# Designing an antibody Fv against Nocardia YbaB

The target is the nucleoid-associated protein YbaB from Nocardia.

Target sequence: MVTDFAALEADATAQIHRMRRLAEDIAAIKVDHTSDDATVTAVVDGAGRLLDLRLTEGISRLSPTEFDSAVVTAASVAAQRALAVRGGLVEDFNSKVNKQQQGEQ

Starting VH and VL, each numbered sequentially: VH: QVQLVQSGAEVKKPGASVKLSCKASGFSLTYYIISWVRQAPGQGLEWMGEIIPLYVTLNYAQKFQGRVTITADTSTSTAYMELSSLRSEDTAVYYCARETALLNRGGDSRYVFGPASWGQGTLVTVSS VL: DIQMTQSPSSLSASVGDKVTITCHASQGIINKLAWYQQKPGKAPKPLIYAASNLLSGVPSRFSGGGSGADYTLTISSLQPEDFATYYCQQYVNNKYTFGQGTKVEIK

The two are predicted to dock like this:
Amino acid sequence: MVTDFAALEADATAQIHRMRRLAEDIAAIKVDHTSDDATVTAVVDGAGRLLDLRLTEGISRLSPTEFDSAVVTAASVAAQRALAVRGGLVEDFNSKVNKQQQGEQ
Amino acid sequence: QVQLVQSGAEVKKPGASVKLSCKASGFSLTYYIISWVRQAPGQGLEWMGEIIPLYVTLNYAQKFQGRVTITADTSTSTAYMELSSLRSEDTAVYYCARETALLNRGGDSRYVFGPASWGQGTLVTVSS
Amino acid sequence: DIQMTQSPSSLSASVGDKVTITCHASQGIINKLAWYQQKPGKAPKPLIYAASNLLSGVPSRFSGGGSGADYTLTISSLQPEDFATYYCQQYVNNKYTFGQGTKVEIK
């Protein structure tokens, strides 16, 4: 009986630790993307929210249309990559949980 | 364990097309960027393009734009690259590779740098 | 496209020697540079990202440096297993380009 409680407590503690690690890894997601000519860099978080926009002096050589395109593309690609990273972390977590539950026989 | 297992060697005539496969295991193909890189005999590495399967987002090297088609089938965990209008200079080993996001708990923002985990390569020979 | 030029194309060195390989980009790449090692008949293996950060499992004798358009890979004390071809690669805009490679041969 005591051994059964200790095993249950250890399993629950390990699960909480894995959930905290996942939350920390998601919170740490920070992805950037730089435009083809290296003039615009967008930085986004794991929700695809724009955290920073970095510009170089090279933007002065861009037309307004080229600048708009560079900014929109940099932000969009950064967001796609960040959300893919988040999806991978969640999927890897779900896969580990499923294997542990199946192995508990 | 992350593995990418590629289809076998192919011999093609000029003008034909080739479609190579890259079977992923140990990770969900949906969420990872898959790149294709080739290497002609005795030559360097040449990036061809990539796919983000989640969004079906494609990014091709300009040299291959119009000749290369990269696809992914997430139900079979397999990425594909098709190269059309083959010429003798397309003789090369073709690699698929997974890009890996690098995360650091402390605010390090280093992320994707390119092909990280590579398949074994597939030789395609184009001979007249 | 950003062109990457490596120097030298090949070199011969003895075990224990310090080896330096340079990589020049046709424009500034803001430290978005990776180094790869390739042994004959094998797929390339990444060594360094962000110009200077070693990947896990890479021996500490490897180091990277540089900034702007000019970067270096250094092997502080060459070992027999370091006989390989080395490639630099930029990843500024996700349309990656590689240098032509540097073959390191042991005398």

All structures and outcomes here are computed predictions, not measurements.

## Candidate 1

Problem: Is VH Tyr55Phe/VL Asn93Val harmful or helpful to the complex?

Solution: Helpful, as predicted, and it becomes the parent sequence. In CDR-L3, Asn93 only grazes target residues 33 to 36, whereas valine rests against target Asp36 and Ala38, and VL Lys95 also reaches Asp36. In CDR-H2, Phe55 sheds a hydroxyl but stays against target Gln80 and Leu83. Better nonpolar packing may outweigh the losses, including a hydrogen bond from VL Asn94 to target His33.

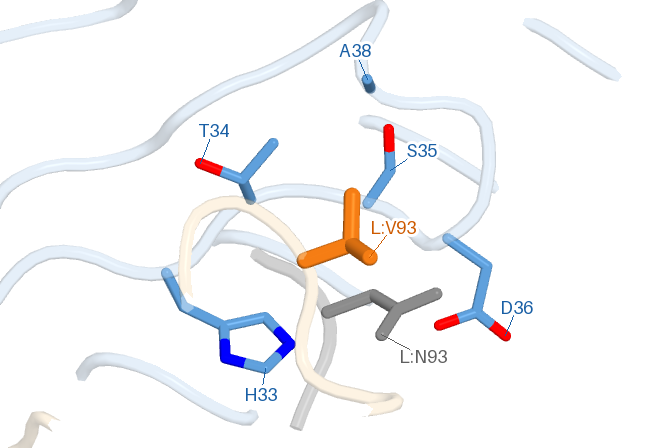
VL Asn93Val, with the old side chain gray, the new one orange, and target His33 to Asp36 and Ala38 blue. These views use one predicted model apiece and draw its polar contacts as dashes; the text follows the consensus of the predictions, so the two can differ.

## Candidate 2

Problem: Is the VH Tyr31Lys/VH Phe55Ser variant predicted to be the better binder?

Solution: No, it is predicted far worse. In the parent sequence, Tyr31 of CDR-H1 covers target Gly87, Gly88 and Glu91, while Phe55 covers target Gln80 and Leu83. Removing both rings plausibly loosens the hold on this helix, but the variant's placement is too uncertain to describe new contacts.

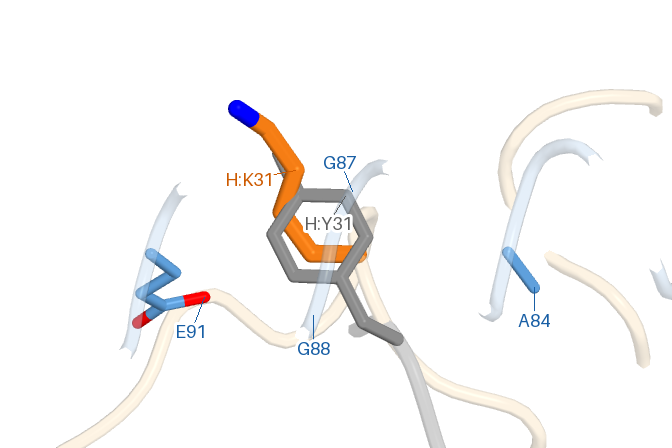
VH Tyr31Lys with target Ala84, Gly87, Gly88 and Glu91.

## Candidate 3

Problem: Should I prioritize VH Tyr31Thr/VH Tyr111Thr when choosing which binders to make?

Solution: No, deprioritize it; predicted binding falls sharply. Thr31 touches target Gly87 and hydrogen-bonds to Glu91 but no longer covers Gly88. Glycines leave a flat patch on a helix, which probably suits a broad ring better. Position 111 in CDR-H3 has no stable target contact with either residue, though an indirect effect remains possible.

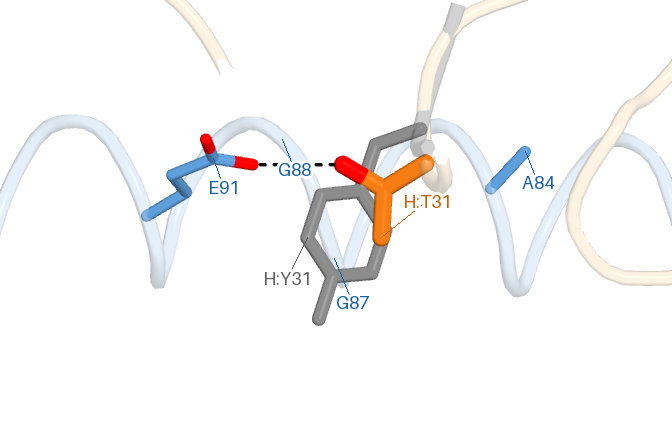
VH Tyr31Thr with target Ala84, Gly87, Gly88 and Glu91.

## Candidate 4

Problem: Is it correct to say that VH Thr57His/VL Val93Asn outperforms the parent sequence?

Solution: No, it is predicted to underperform. His57 in CDR-H2 keeps threonine's hydrogen bond to target Gln80 and adds contact with Val77. Asn93 trades valine's packing against target Asp36 and Ala38 for Thr34. That trade may be the cost, although the two changes are not separated.

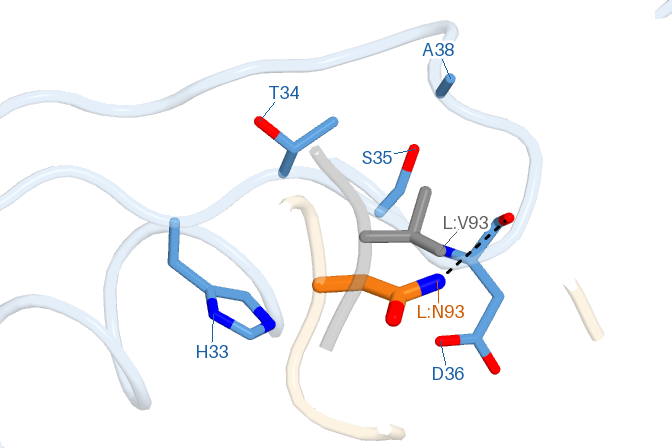
VL Val93Asn with target His33 to Asp36 and Ala38.

## Candidate 5

Problem: Would you keep the VH Tyr111Met/VL Lys95Arg variant or drop it?

Solution: Either way; predicted binding hardly shifts, so the parent sequence stays. Arg95 in CDR-L3 preserves lysine's salt bridge to target Asp36, suggesting that either positive side chain serves. Met111, like the tyrosine it replaces, makes no lasting target contact.

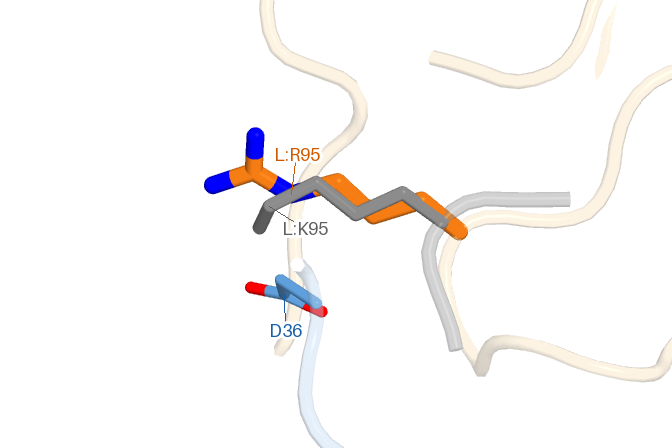
VL Lys95Arg with target Asp36.

## Candidate 6

Problem: What's the binding outcome of VH Tyr31Trp/VH Tyr32Asp?

Solution: A predicted reduction. Trp31 still covers target Gly87, Gly88 and Glu91, but Asp32 loses tyrosine's contact with Gly88. The binder shifts, and VL Val93 leaves target Ala38. A carboxylate may be unwelcome near target Glu91 and Asp92, or the larger tryptophan may disturb the fit.

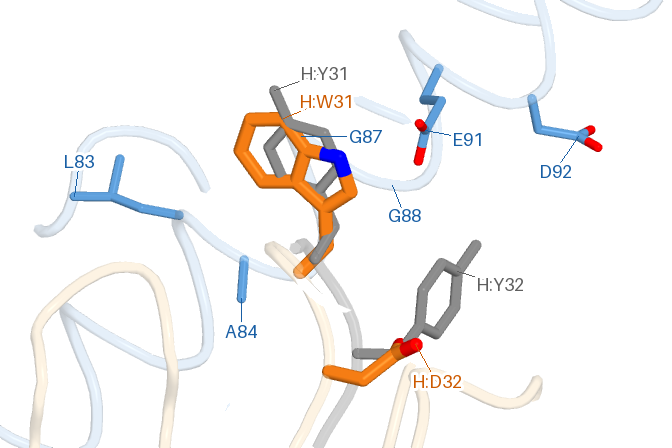
VH Tyr31Trp/VH Tyr32Asp with target Gly87, Gly88, Glu91 and Asp92.

## Candidate 7

Problem: Does VH Phe55Leu/VL Tyr96Trp help or harm the complex?

Solution: It is predicted to harm it. Leu55 retains target Gln80 but loses Leu83. In CDR-L3, Tyr96 brushes target Arg81, while tryptophan finds no steady partner. The binder moves, drawing VH Tyr31 off target Gly88 and Glu91, and a new salt bridge from VH Asp108 to target Arg54 apparently cannot compensate.

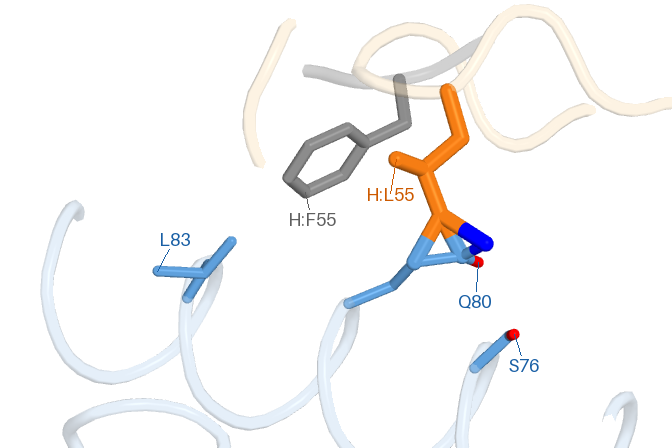
VH Phe55Leu with target Ser76, Gln80 and Leu83.

## Candidate 8

Problem: Is VH Ala101Pro/VL Val92Phe predicted to be the better binder here?

Solution: Yes, predicted better, and both changes enter the parent sequence. Pro101 in CDR-H3 sits against target Val85, where alanine has no stable contact, and may stiffen the loop. In CDR-L3, Phe92 replaces a backbone hydrogen bond to target Thr34 with packing against Thr34 and Ala38. Hydrogen bonds also form from VH Tyr32 to target Asp92 and from VL Tyr96 to target Arg81. Neither change can be credited alone.

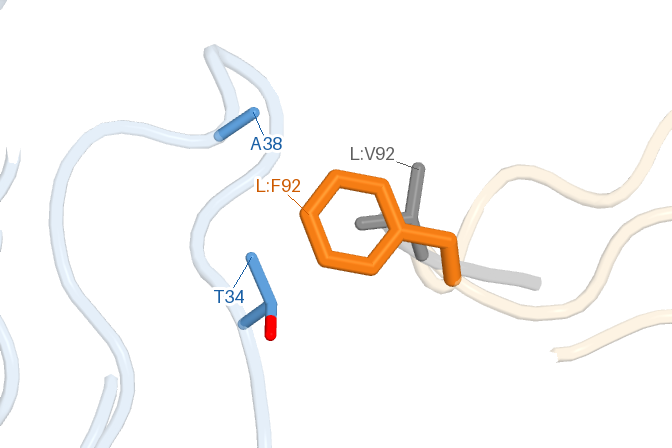
VL Val92Phe with target Thr34 and Ala38.

## Candidate 9

Problem: Should VH Tyr31Arg/VH Tyr111Arg be a priority to make?

Solution: No; expected binding falls steeply. Arginine replaces the ring lying over target Gly87, Gly88 and Glu91, as well as a CDR-H3 tyrosine without steady contacts. No reliable arrangement of the complex emerges, so the cause is uncertain, but a flexible, charged side chain may be a poor cover for the glycine patch.

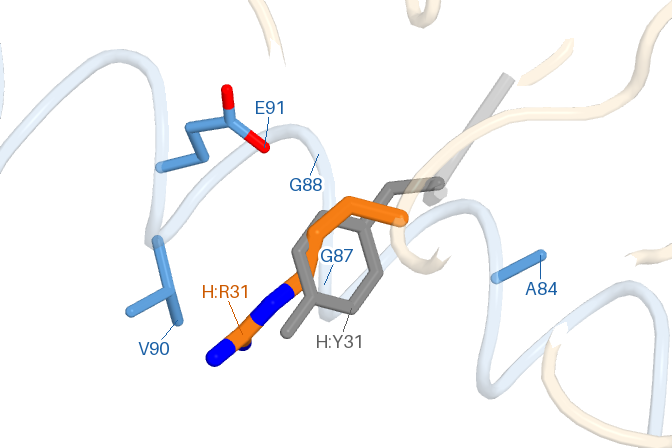
VH Tyr31Arg with target Gly87, Gly88, Val90 and Glu91.

## Candidate 10

Problem: Is it fair to say that VH Leu54Asn/VL Asn94Leu outperforms the parent sequence?

Solution: No, it is predicted to underperform by a wide margin. Leu94 in CDR-L3 still meets target His33, but its hydrocarbon side chain cannot reproduce asparagine's hydrogen bond to target Arg81. Asn54 in CDR-H2 gives up leucine's faint contact with target Leu83 and Ala84. Packing is also lost between VH Tyr31 and target Gly88, and between VL Lys95 and target Asp36, suggesting a wider loosening.

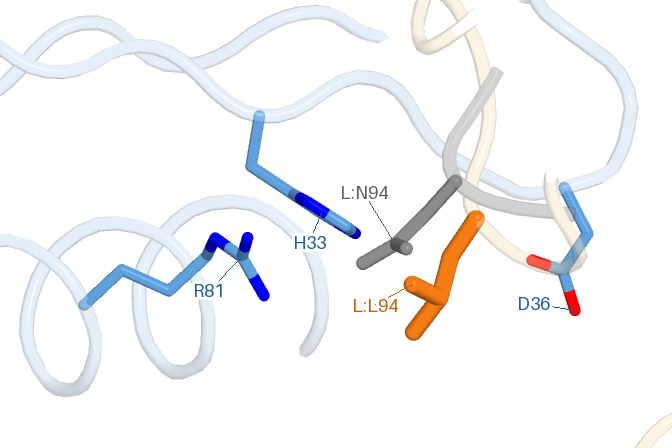
VL Asn94Leu with target His33, Asp36 and Arg81.

## Candidate 11

Problem: Would you keep or drop VH Phe55Tyr/VL Val93Asn?

Solution: Drop it; modelled binding suffers greatly. With these starting residues restored, Tyr55 touches target Gln80 but not Leu83, and Asn93 meets target Thr34 instead of Asp36 and Ala38. This supports the less polar pair from candidate 1, without showing which member matters more.

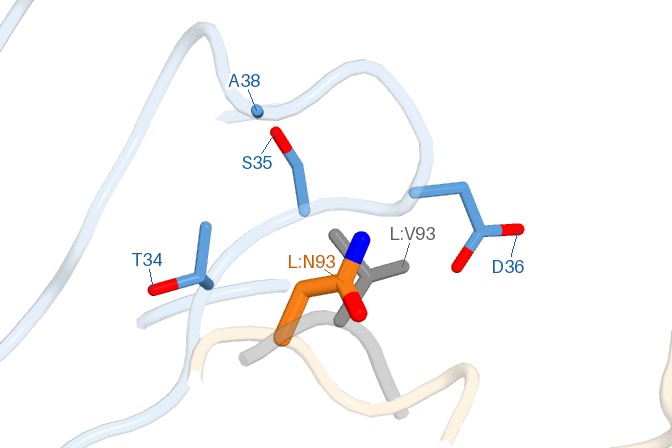
VL Val93Asn with target Thr34, Ser35, Asp36 and Ala38.

## Candidate 12

Problem: What happens to binding with VH Tyr32His/VL Val93Ile?

Solution: No meaningful shift is predicted, and the parent sequence stands. His32 loses tyrosine's contacts with target Gly88 and Asp92. Ile93, branched and nonpolar like valine, keeps target Asp36 and Ala38 and adds Thr34. Both changes may be tolerated, or a gain may cancel a loss.

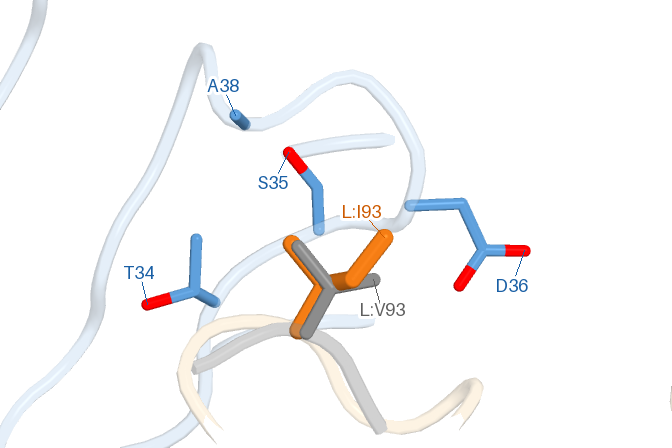
VL Val93Ile with target Thr34, Ser35, Asp36 and Ala38.

## Candidate 13

Problem: Is VL Phe92Pro/VL Asn94Asp harmful or helpful to the complex?

Solution: Very harmful, by prediction. Pro92 loses target Ala38 and only skims Thr34. Asp94 gives up asparagine's contacts with target His33 and Arg81 and puts a negative charge near target Asp36. Charge repulsion and proline's restriction of the CDR-L3 backbone could both contribute.

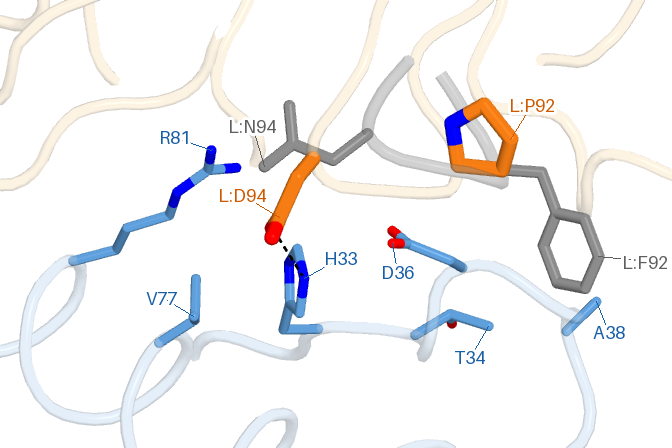
VL Phe92Pro/VL Asn94Asp with target His33, Thr34, Asp36, Ala38 and Arg81.

## Candidate 14

Problem: Is the VH Thr100Asp/VH Gly114Ile variant expected to bind better?

Solution: Yes, predicted better, and it becomes the parent sequence. Neither CDR-H3 position has a stable target contact before or after, so direct contacts do not explain the gain. The loop may settle differently: VH Arg110 now lies against target Lys30 and Asp32. The apparent costs include VH Asp108 approaching the like-charged target Asp32, and VH Tyr32 losing its hydrogen bond to target Asp92.

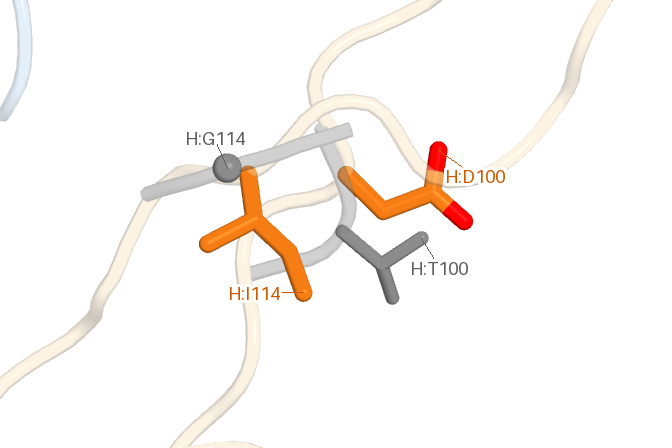
VH Thr100Asp/VH Gly114Ile, with no target residue near enough to draw.

## Candidate 15

Problem: Should I prioritize VH Ile33Val/VH Leu54Met?

Solution: There is no particular reason to; predicted binding is about the same, and neither change is kept. The shorter Val33 in CDR-H1 loses most of isoleucine's contact with target Arg81. Met54 settles against target Ala84, which leucine only brushes. These small packing differences may balance.

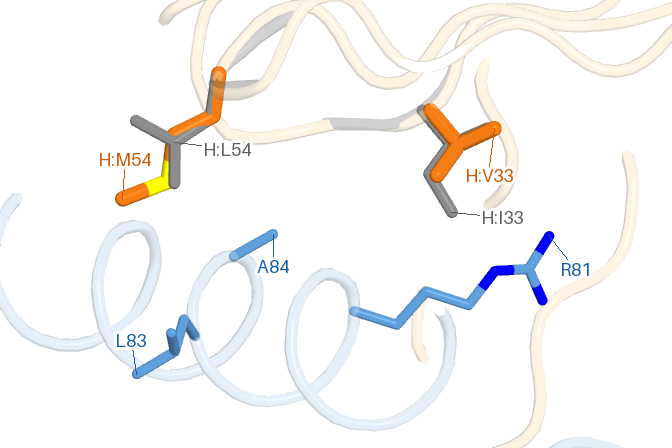
VH Ile33Val/VH Leu54Met with target Arg81, Leu83 and Ala84.

## Candidate 16

Problem: Is it correct that VH Ser28Lys/VL Phe92Gln outperforms the parent sequence?

Solution: No, predicted performance is on par, so the parent sequence stays. Lys28 in CDR-H1 touches target Glu91 as serine does, without forming a salt bridge. Gln92 loses target Ala38 and scarcely reaches Thr34, which suggests that the phenylalanine's packing is not essential.

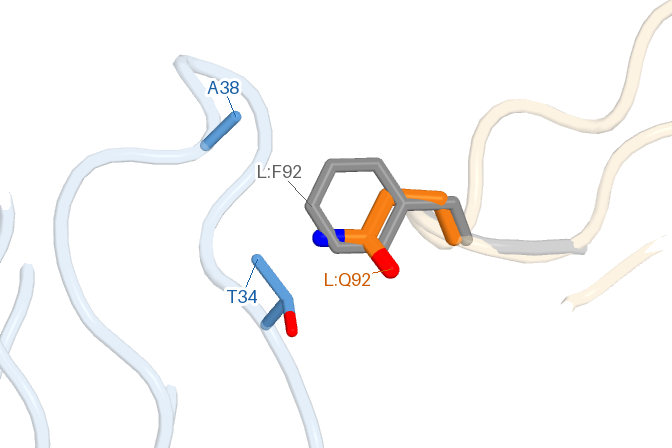
VL Phe92Gln with target Thr34 and Ala38.

## Candidate 17

Problem: Would you keep the VH Tyr32Lys/VH Phe55Gln variant or drop it?

Solution: Drop it; predicted binding suffers. Lys32 loses tyrosine's contact with target Gly88 and only grazes Glu91, despite their opposite charges. Gln55 retains target Gln80 but loses Leu83. Flexible polar side chains seem to cover this helix less well than the two rings.

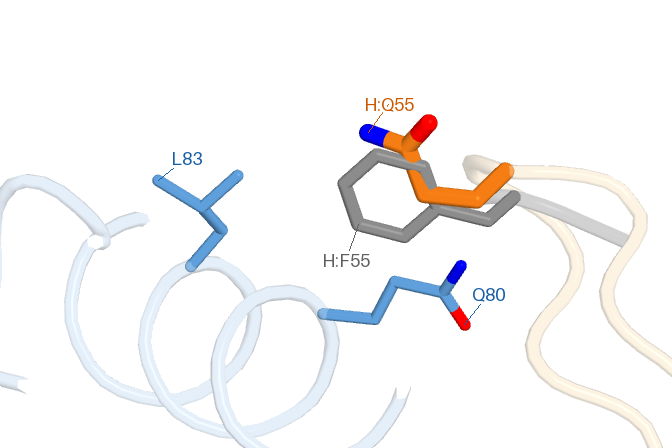
VH Phe55Gln with target Gln80 and Leu83.

## Candidate 18

Problem: What's the binding outcome of VH Ser109Pro/VL Lys32Arg?

Solution: No meaningful shift is computed, and neither change is carried forward. Arg32 in CDR-L1 maintains lysine's salt bridge to target Asp32. Position 109 in CDR-H3 makes only glancing contact with target Lys30 as either serine or proline. Conserving the charge while altering a marginal contact plausibly explains the tie.

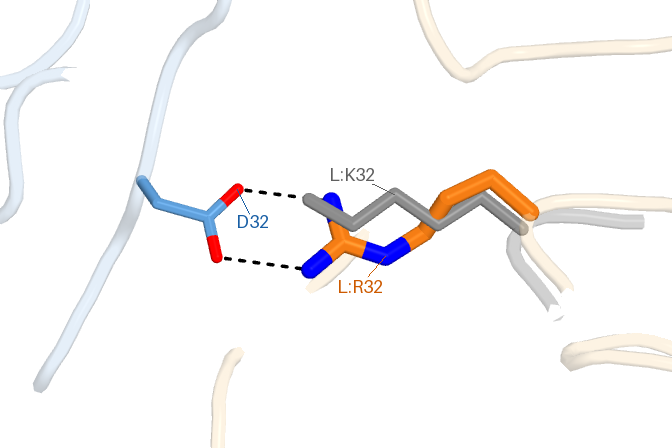
VL Lys32Arg with target Asp32.

## The resulting design and what the target wants

Candidate 14 is the best overall and is predicted to bind far better than the start. It carries VH Tyr55Phe/Thr100Asp/Ala101Pro/Gly114Ile and VL Val92Phe/Asn93Val.

Final sequence: VH: QVQLVQSGAEVKKPGASVKLSCKASGFSLTYYIISWVRQAPGQGLEWMGEIIPLFVTLNYAQKFQGRVTITADTSTSTAYMELSSLRSEDTAVYYCAREDPLLNRGGDSRYVFIPASWGQGTLVTVSS VL: DIQMTQSPSSLSASVGDKVTITCHASQGIINKLAWYQQKPGKAPKPLIYAASNLLSGVPSRFSGGGSGADYTLTISSLQPEDFATYYCQQYFVNKYTFGQGTKVEIK

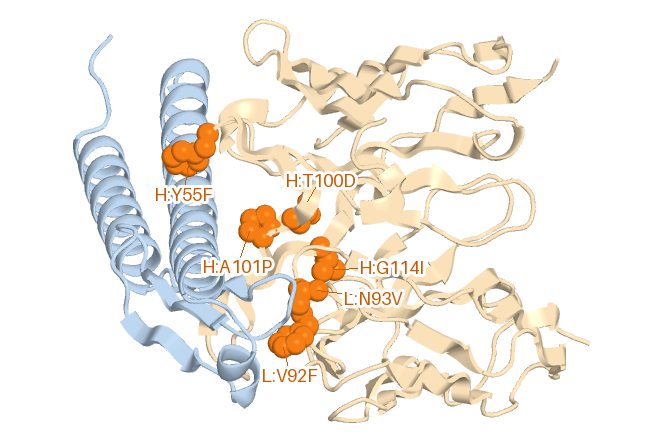
The whole final complex, with the target pale blue, the binder pale orange, and side chains that differ from the start as orange spheres.

Because the changes come in pairs, preferences at single positions are inferences. Along the target helix from Gln80 to Glu91, the predictions favor aromatic cover: VH Tyr31 over Gly87 and Gly88, supported by VH Tyr32, and VH Phe55 against Gln80 and Leu83. Target Arg81 takes polar partners, with salt bridges from VH Glu50 and Glu99, neither of which is varied, and hydrogen bonds from VL Asn94 and Tyr96.

At the target loop holding Asp36 and Ala38, the predictions favor valine or isoleucine at VL 93, while VL 92 appears to accept glutamine as well as phenylalanine. Lysine or arginine serves at VL 95 and VL 32, opposite target Asp36 and Asp32 respectively. In the final CDR-H3, VH Arg110, Tyr111 and Phe113 line target residues 29 to 32, and VH Asp100, Pro101 and Ile114 may help by shaping the loop.

The predictions disfavor variants with small or charged residues at VH 31, charges at VH 32, replacements for VH Phe55, asparagine at VL 93, or leucine or aspartate at VL 94. They favor keeping the rings on the target helix, the polar network around target Arg81, and a branched nonpolar side chain against the target loop.